Mutating a nanobody against a DUF6950 family protein

The target, a DUF6950 family protein from the Rhizobium/Agrobacterium group: MMCIEGALRAYVEAAEKQPVVWGESDCSAWAAKWVGAFHGRKLSVPHWRSQVEARQLIAEAGSLAALWTKVLSEYGLQQRYGAPEAGDVGIIETQVAGQVGVIFIHDALVVWRGEPAGARFLRPHPKAIVKVWALI

The starting nanobody (VHH): EVQLQASGGGLVQPGGSLRLSCAASGIISSIRLTSWYRQAPGKQREVVATIFRGGITLYQDSVEGRFTISRDMAKNTVYLQMNSLKPEDTAVYFCNALALRSRAREYWGQGTQVTVSS

Computed backbone of the complex, before any changes:
Amino acid sequence: MMCIEGALRAYVEAAEKQPVVWGESDCSAWAAKWVGAFHGRKLSVPHWRSQVEARQLIAEAGSLAALWTKVLSEYGLQQRYGAPEAGDVGIIETQVAGQVGVIFIHDALVVWRGEPAGARFLRPHPKAIVKVWALI
Amino acid sequence: EVQLQASGGGLVQPGGSLRLSCAASGIISSIRLTSWYRQAPGKQREVVATIFRGGITLYQDSVEGRFTISRDMAKNTVYLQMNSLKPEDTAVYFCNALALRSRAREYWGQGTQVTVSS
């Protein structure tokens, strides 16, 4: 899908120029904005302003994946069990940061927002992919 | 379905301005994003600017700060305001829309030529 891939590239490039701000451009907020912009409807997400507040919300939900599951199921996105597609969002497990929210590009490449700025890219091992939600 | 009509191209001197229009008709409520692409001779078609249904705008690095994508919801028209034009902006410009109903489909307008030359 040419226009999804083109829009996603520009979305990533815009993020590479910006600092990470908790609640506005962290990995979860950034992915939520991508989904909401695409569908033209904001996600109903809890508010946070710091890493401490984010950890509290995650702890209350049980995990980042559990929090995303609640938010995205209420929004109406379907979980994808096959290979991720460009623009899909999901959760991967990392050794250093634990679970992080990502946007899928192609060929198992993911991108996310991590401090202090920019976008981070990774090809996670398939076992590290915790959950995927279909953008479309 | 969706039909797109692009217009507004022309010949302009370096530093000049043009405004492209992409008028949409058909099932426009299904459109999730609208993009402007361009294709220079001998090059691949590339995305220049995108506006999402939710209003977020995105730009290719080489045009950011010079081009502005916007929309008029009442006229179902997406605009590309091109300022400070350079010879490397010379290309055929196309509008594209991604519509989502039962499945995603792309729709293309006809190209409009933009030429930046002294």
């Amino acid at each position: 899908m040419m226009c999804i891939e083109g829009a996603l590239r520009a979305y990533v490039e815009a993020a590479e120029k910006q600092p990470v701000v908790w609640g506005e451009s962290d990995c979860s907020a950034w992915a939520a904005k991508w989904v909401g912009a695409f569908h033209g409807r904001k996600l109903s997400v809890p508010h946070w302003r710091s890493q401490v507040e984010a950890r509290q919300l995650i702890a209350e939900a049980g995990s980042l994946a559990a929090l995303w599951t609640k938010v995205l199921s209420e929004y109406g996105l379907q979980q994808r069990y096959g290979a991720p597609e460009a623009g899909d969002v999901g959760i991967i497990e990392t050794q250093v940061a634990g679970q992080v929210g990502v946007i899928f590009i192609h060929d198992a490449l993911v991108v996310w927002r991590g401090e202090p700025a920019g976008a981070r890219f990774l090809r996670p091992h398939p076992k590290a992919i915790v959950k995927v939600w279909a953008l479309i | 379905e969706v039909q797109l009509q692009a217009s507004g191209g022309g010949l302009v001197q370096p530093g000049g301005s043009l405004r492209l229009s992409c008028a949409a008709s058909g099932i426009i409520s299904s459109i999730r994003l609208t993009s402007w692409y361009r294709q220079a001779p001998g090059k691949q078609r590339e995305v220049v600017a995108t506006i999402f249904r939710g209003g977020i705008t995105l730009y290719q690095d080489s045009v950011e700060g010079r081009f502005t994508i916007s929309r008029d919801m009442a006229k179902n028209t997406v605009y590309l305001q091109m300022n400070s034009l350079k010879p490397e902006d010379t290309a055929v410009y196309f509008c594209n829309a991604l519509a989502l109903r039962s499945r995603a489909r792309e729709y293309w307008g006809q190209g409009t030529q933009v030429t930046v030359s002294s």

The site was largely helical, spanning the target's Met1 to Lys17 and Lys33 to Gly40, with Ile136 in a loop. The nanobody, numbered sequentially along its chain, met it with all three CDR loops and several framework residues. All structures and binding effects here were computed, and only experiments could confirm them.

The first step, N96I in CDR3, increased predicted affinity. Asn96 had only grazed the target's Cys3, whereas isoleucine packed against it, probably a better match for the nonpolar cysteine. The mutation was kept, although the binder's Leu58 lost touch with the target's Ala7.

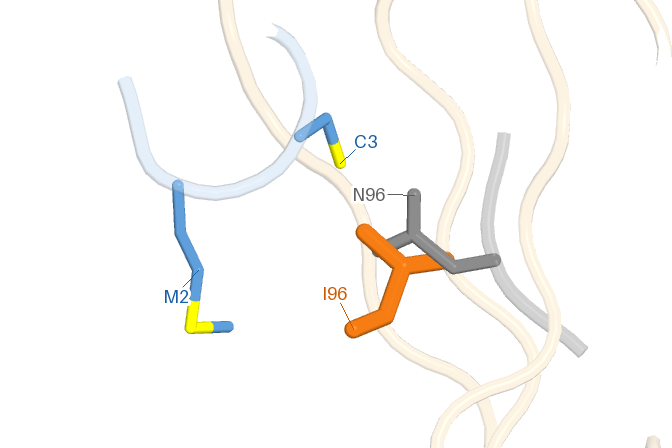
N96I beside the target's Met2 and Cys3, with the old side chain gray, the new one orange and target residues blue. Dashes in these pictures mark polar contacts in a single prediction; some don't hold up in repeat predictions, and the text doesn't count them.

R32L in CDR1 left computed binding about the same. Arg32 had rested on the target's Phe38, and leucine lay against Ile136 instead. With gains and losses elsewhere too, the changes may have cancelled out. Arginine stayed.

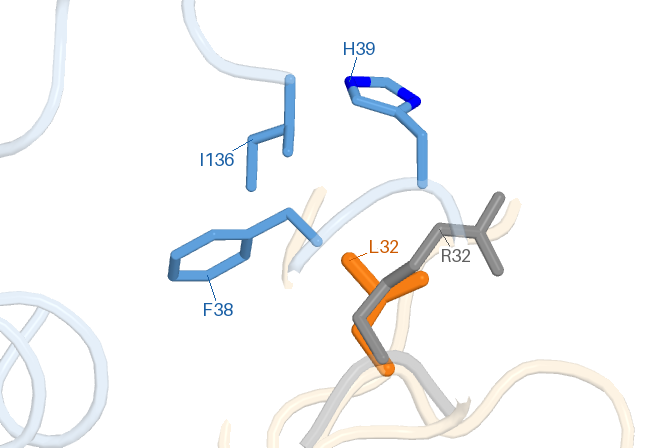
R32L with the target's Phe38, His39 and Ile136.

With G54N+L98I, predicted affinity decreased. In CDR2, asparagine packed on the target's Ala37 but lacked the backbone hydrogen bond that Gly54 had made to it. In CDR3, isoleucine kept Leu98's contacts with the target's Met1, Ile4 and Phe38 and added Cys3. The missing bond was a plausible cost, but either mutation could have been responsible, and both were dropped.

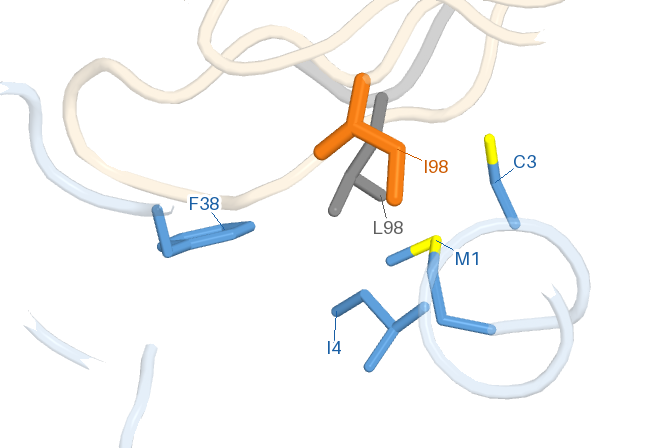
L98I among the target's Met1, Cys3, Ile4 and Phe38.

L58Y+L100Y sent computed binding sharply down. Leu58 in CDR2 had lain on the target's Ala10 and Tyr11, and Leu100 in CDR3 on Ile136. The mutant could not be placed reliably on the target, so crowding by either tyrosine was only a guess. Both leucines remained.

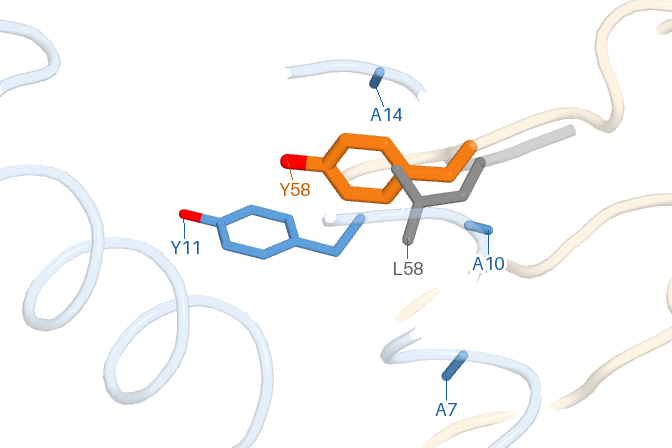
L58Y near the target's Ala7, Ala10, Tyr11 and Ala14.

Next, I96M greatly decreased predicted affinity. Methionine still touched the target's Cys3, but the binder's Leu33 no longer did, and framework Tyr37 lost its packing and hydrogen bond with the target's Met2. The longer side chain may have disturbed neighbors that compact isoleucine left in place. Ile96 was retained.

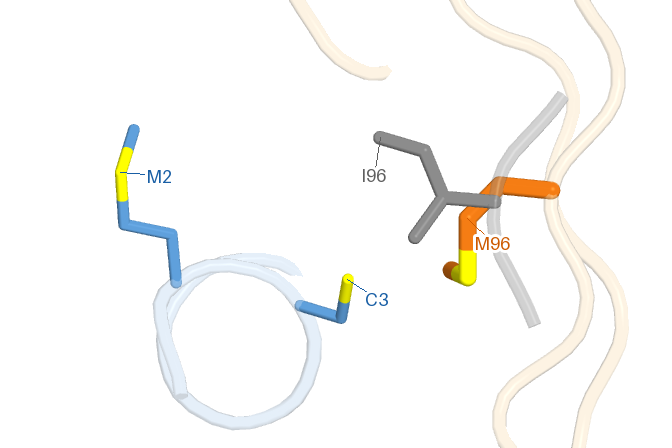
I96M beside the target's Met2 and Cys3.

I56L in CDR2 greatly increased predicted affinity. Isoleucine had packed on the target's Lys33 and Ala37, while leucine exchanged Lys33 for Tyr11. Branching farther from the backbone perhaps let it reach this aromatic partner, bridging the two helical stretches. The binder's Arg53 also gained packing and a hydrogen bond with the target's His39, and Leu58 regained Ala7. This became the best design so far.

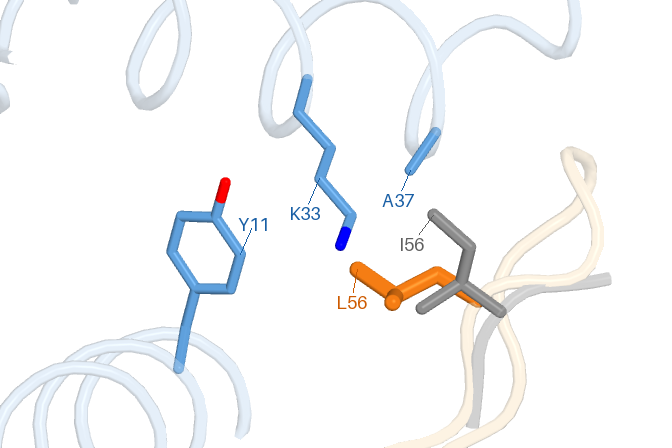
I56L with the target's Tyr11, Lys33 and Ala37.

After L58I, computed binding went down steeply. Isoleucine held on to the target's Ala10 and Tyr11 but missed Ala7, which leucine had reached. Shape seemed to matter more than hydrophobicity, though this small contact change hardly explained so large a fall. Leu58 stayed.

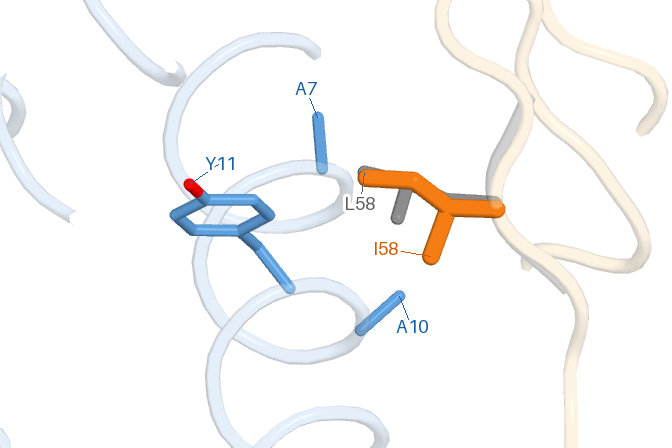
L58I against the target's Ala7, Ala10 and Tyr11.

R32S+L98S brought a large decrease in predicted affinity. Ser32 still touched the target's Phe38, but Ser98 met only Cys3, giving up leucine's contacts with Met1, Ile4 and Phe38. A small polar residue probably covered that hydrophobic patch poorly, although the mutations were not separated. Neither was kept.

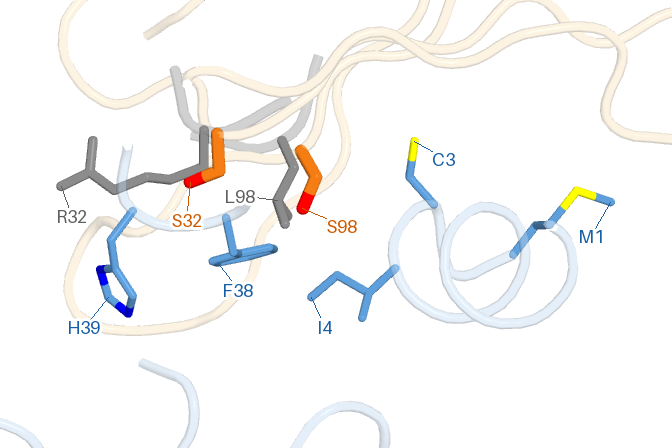
R32S+L98S with the target's Met1, Cys3, Ile4, Phe38 and His39.

Computed binding went up with F52L+R101G. In CDR2, leucine kept Phe52's contacts with the target's Trp34, Ala37 and Phe38 while releasing Ala7, and the binder's Arg32 gained packing and a hydrogen bond with the target's His39. Position 101 in CDR3 had no lasting target contact before or after. Leucine may have fitted more easily, or glycine may have relaxed its loop. Both were carried forward in the new best design so far.

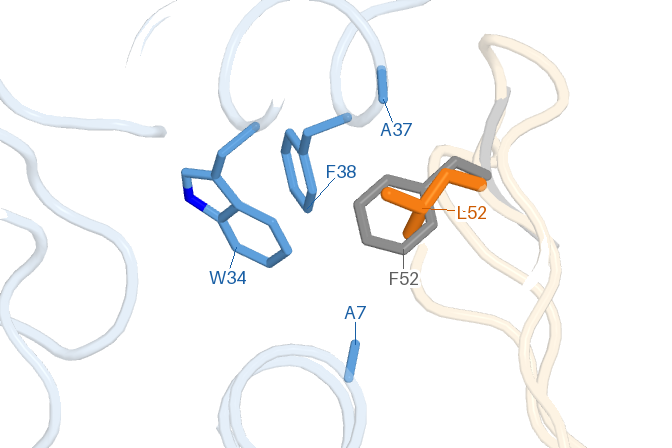
F52L among the target's Ala7, Trp34, Ala37 and Phe38.

E106F in CDR3 lowered predicted affinity substantially. Glu106 had packed on the target's Met1, Met2 and Cys3 and hydrogen-bonded to the backbone of the latter two. Phenylalanine touched Met1 and Cys3 but made neither bond, and the binder's Trp108 also lost the target's Met2. Backbone NH groups at the start of a helix need acceptors, which probably explained the preference for glutamate. It was retained.

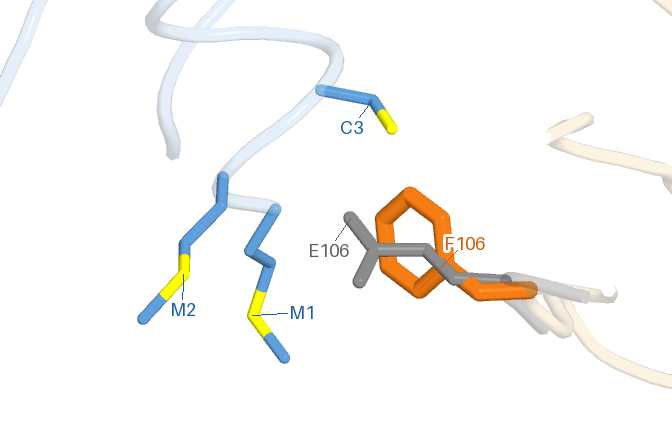
E106F beside the target's Met1, Met2 and Cys3.

For R32V+R53Y, computed binding went far down. Val32 kept the target's Phe38 but lost arginine's packing and hydrogen bond with His39. In CDR2, Arg53 had hydrogen-bonded to the backbone of the target's Ala37 and His39 and packed on His39 and Gly40, whereas tyrosine touched only Gly40. Losing these bonds at the helix end probably hurt, and the pair was rejected.

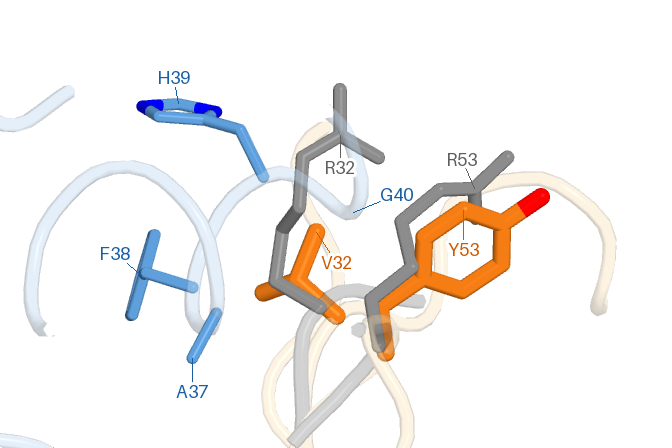
R32V+R53Y along the target's Ala37, Phe38, His39 and Gly40.

Predicted affinity decreased markedly with R53Y+G54T. Tyrosine packed on the target's His39 and Gly40 without Arg53's hydrogen bonds. Threonine bonded to the backbone of the target's Ala37, as glycine had, and added packing on Ala37 and Gly40. The binder's Arg32 lost the target's His39, and Leu52 lost Trp34. The added packing apparently could not compensate, and both mutations were discarded.

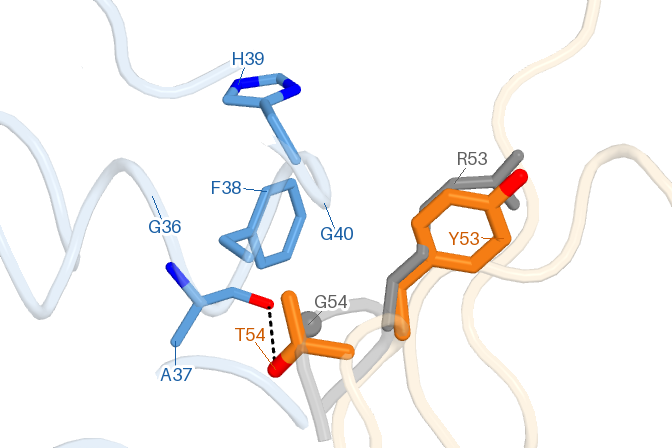
R53Y+G54T along the target's Gly36 to Gly40.

L52Y made computed binding go down sharply. Leucine had nestled against the target's Trp34, Ala37 and Phe38, but the tyrosine variant gave no trustworthy arrangement to inspect. Since phenylalanine had been accommodated earlier, the hydroxyl may have been too bulky or polar, though that remained uncertain. Leu52 stayed.

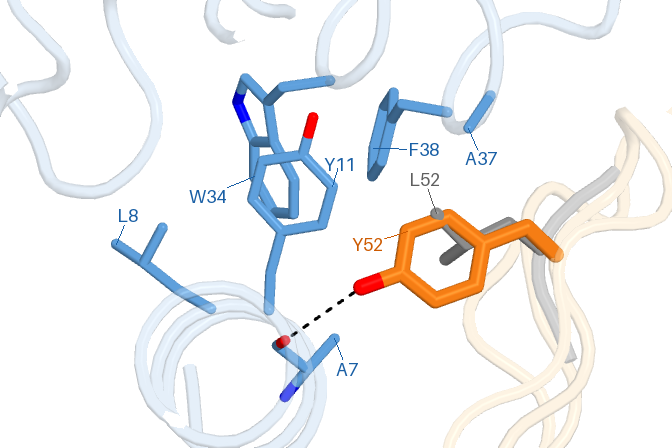
L52Y near the target's Ala7, Tyr11, Trp34, Ala37 and Phe38.

G54T alone decreased predicted affinity. Threonine preserved the backbone hydrogen bond to the target's Ala37 and packed on Ala37 and Gly40, but the binder's Arg32 lost its bond to the target's His39, and Leu52 lost Phe38. A branched side chain may have shifted the loop, and glycine was kept. The fall was smaller than with R53Y+G54T, suggesting that R53Y had carried its own cost.

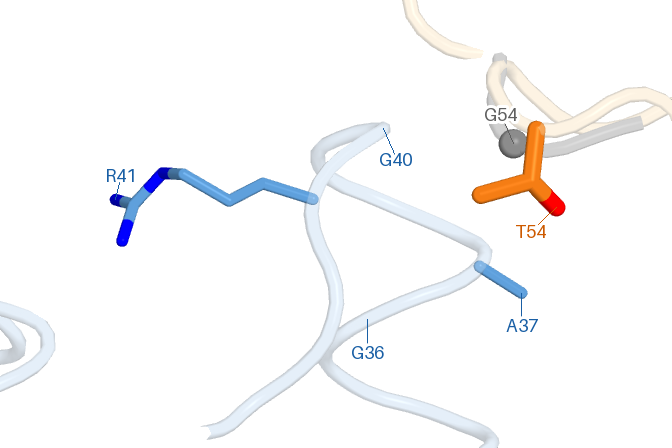
G54T with the target's Gly36, Ala37, Gly40 and Arg41.

The step L52V+R53N produced a large drop in computed binding. Valine touched the target's Ala37 and Phe38 but no longer Trp34. Of Arg53's contacts, asparagine kept only the hydrogen bond to the target's His39 backbone, and the binder's Arg32 also let go of His39. Either shorter side chain may have lacked reach, and neither was adopted.

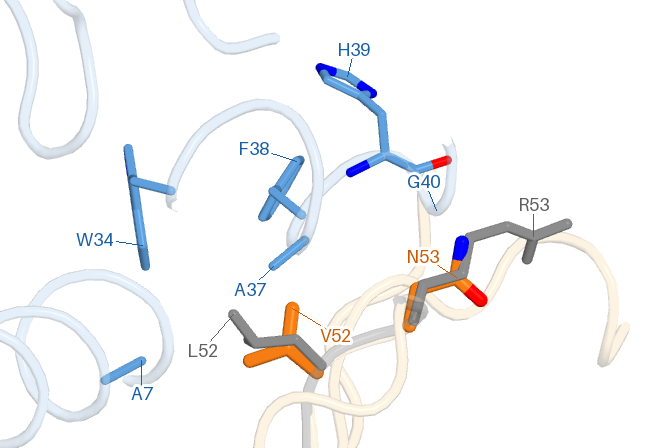
L52V+R53N with the target's Trp34 and Ala37 to Gly40.

With G54S, predicted affinity was essentially unchanged. Serine kept the backbone hydrogen bond to the target's Ala37 and packed against it, while the binder's Leu52 and Ile96 lost the target's Phe38 and Cys3, respectively. The position seemed to tolerate a small side chain without benefiting, so glycine remained.

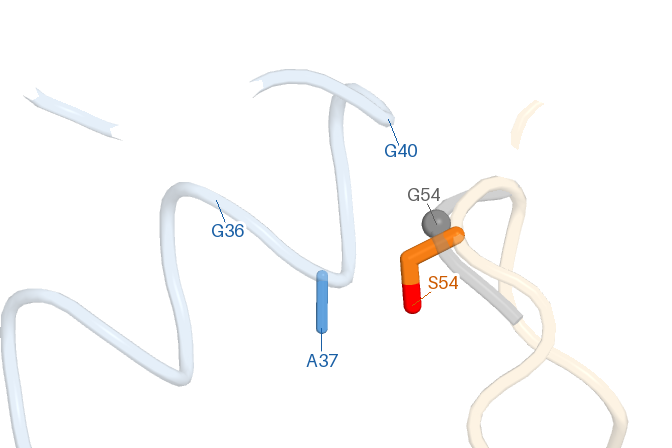
G54S beside the target's Gly36, Ala37 and Gly40.

L33W+T50W decreased predicted affinity by a wide margin. In CDR1, Leu33 had touched the target's Cys3, and tryptophan added Ile4, Ala7 and Phe38. In CDR2, Thr50 had touched the target's Ala7, and tryptophan added Gly6. However, the binder's Arg32, Val47 and Leu52 lost packing on the target's His39, Gly6 and Phe38, respectively. The large rings probably displaced existing contacts, and both were dropped.

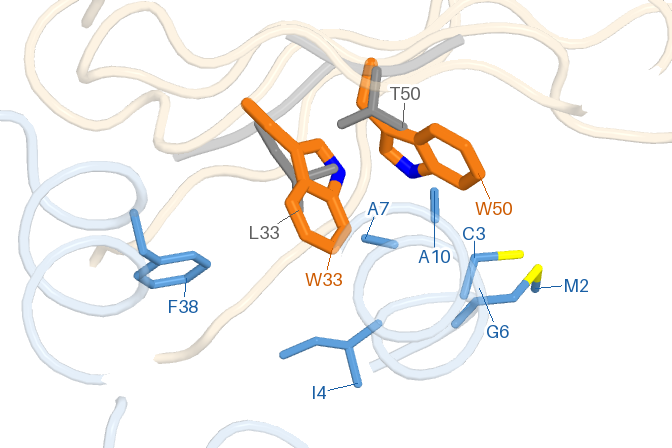
L33W+T50W with the target's Cys3, Ile4, Gly6, Ala7 and Phe38.

The best design overall carried F52L+I56L+N96I+R101G. Its computed binding was far above that of the start, and its interface was predicted with confidence.

Its sequence: EVQLQASGGGLVQPGGSLRLSCAASGIISSIRLTSWYRQAPGKQREVVATILRGGLTLYQDSVEGRFTISRDMAKNTVYLQMNSLKPEDTAVYFCIALALGSRAREYWGQGTQVTVSS

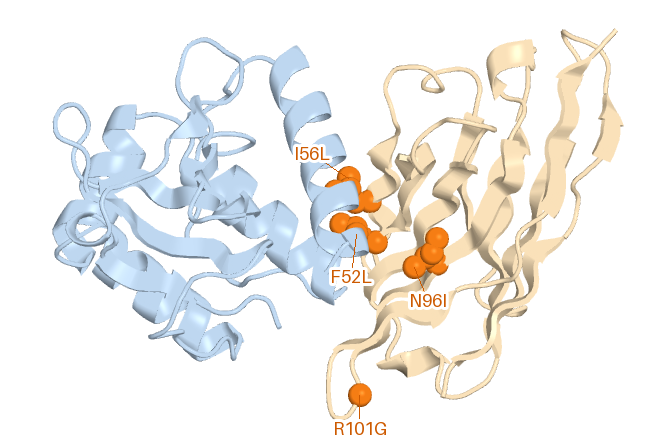
The whole final complex, with the target pale blue, the binder pale orange and side chains that differ from the start as orange spheres.

The predictions favored medium-sized hydrophobic side chains of the right shape. On the binder, that meant Leu52, Leu56 and Leu58 over the target's Ala7, Ala10, Tyr11, Trp34, Ala37 and Phe38, with Ile96 on Cys3 and Leu98 on Met1, Ile4 and Phe38. Even exchanging leucine and isoleucine mattered greatly at positions 56 and 58.

They also favored hydrogen bonding at the helix ends: the binder's Glu106 and Tyr37 at the target's Met2 and Cys3 region, and Arg53 with a small residue at 54 near the target's Ala37 to Gly40. The binder's Arg32 joined in at the target's His39, though leucine had served as well before that bond formed. Salt bridges from the binder's Asp61 and Glu64 to the target's Lys17 persisted but were never tested.

Changes to avoid, by these predictions, were methionine at binder position 96, threonine at 54, and losing the hydrogen bonds at 53 or 106. Every variant that introduced an aromatic ring had much weaker computed binding, even when the ring added contacts.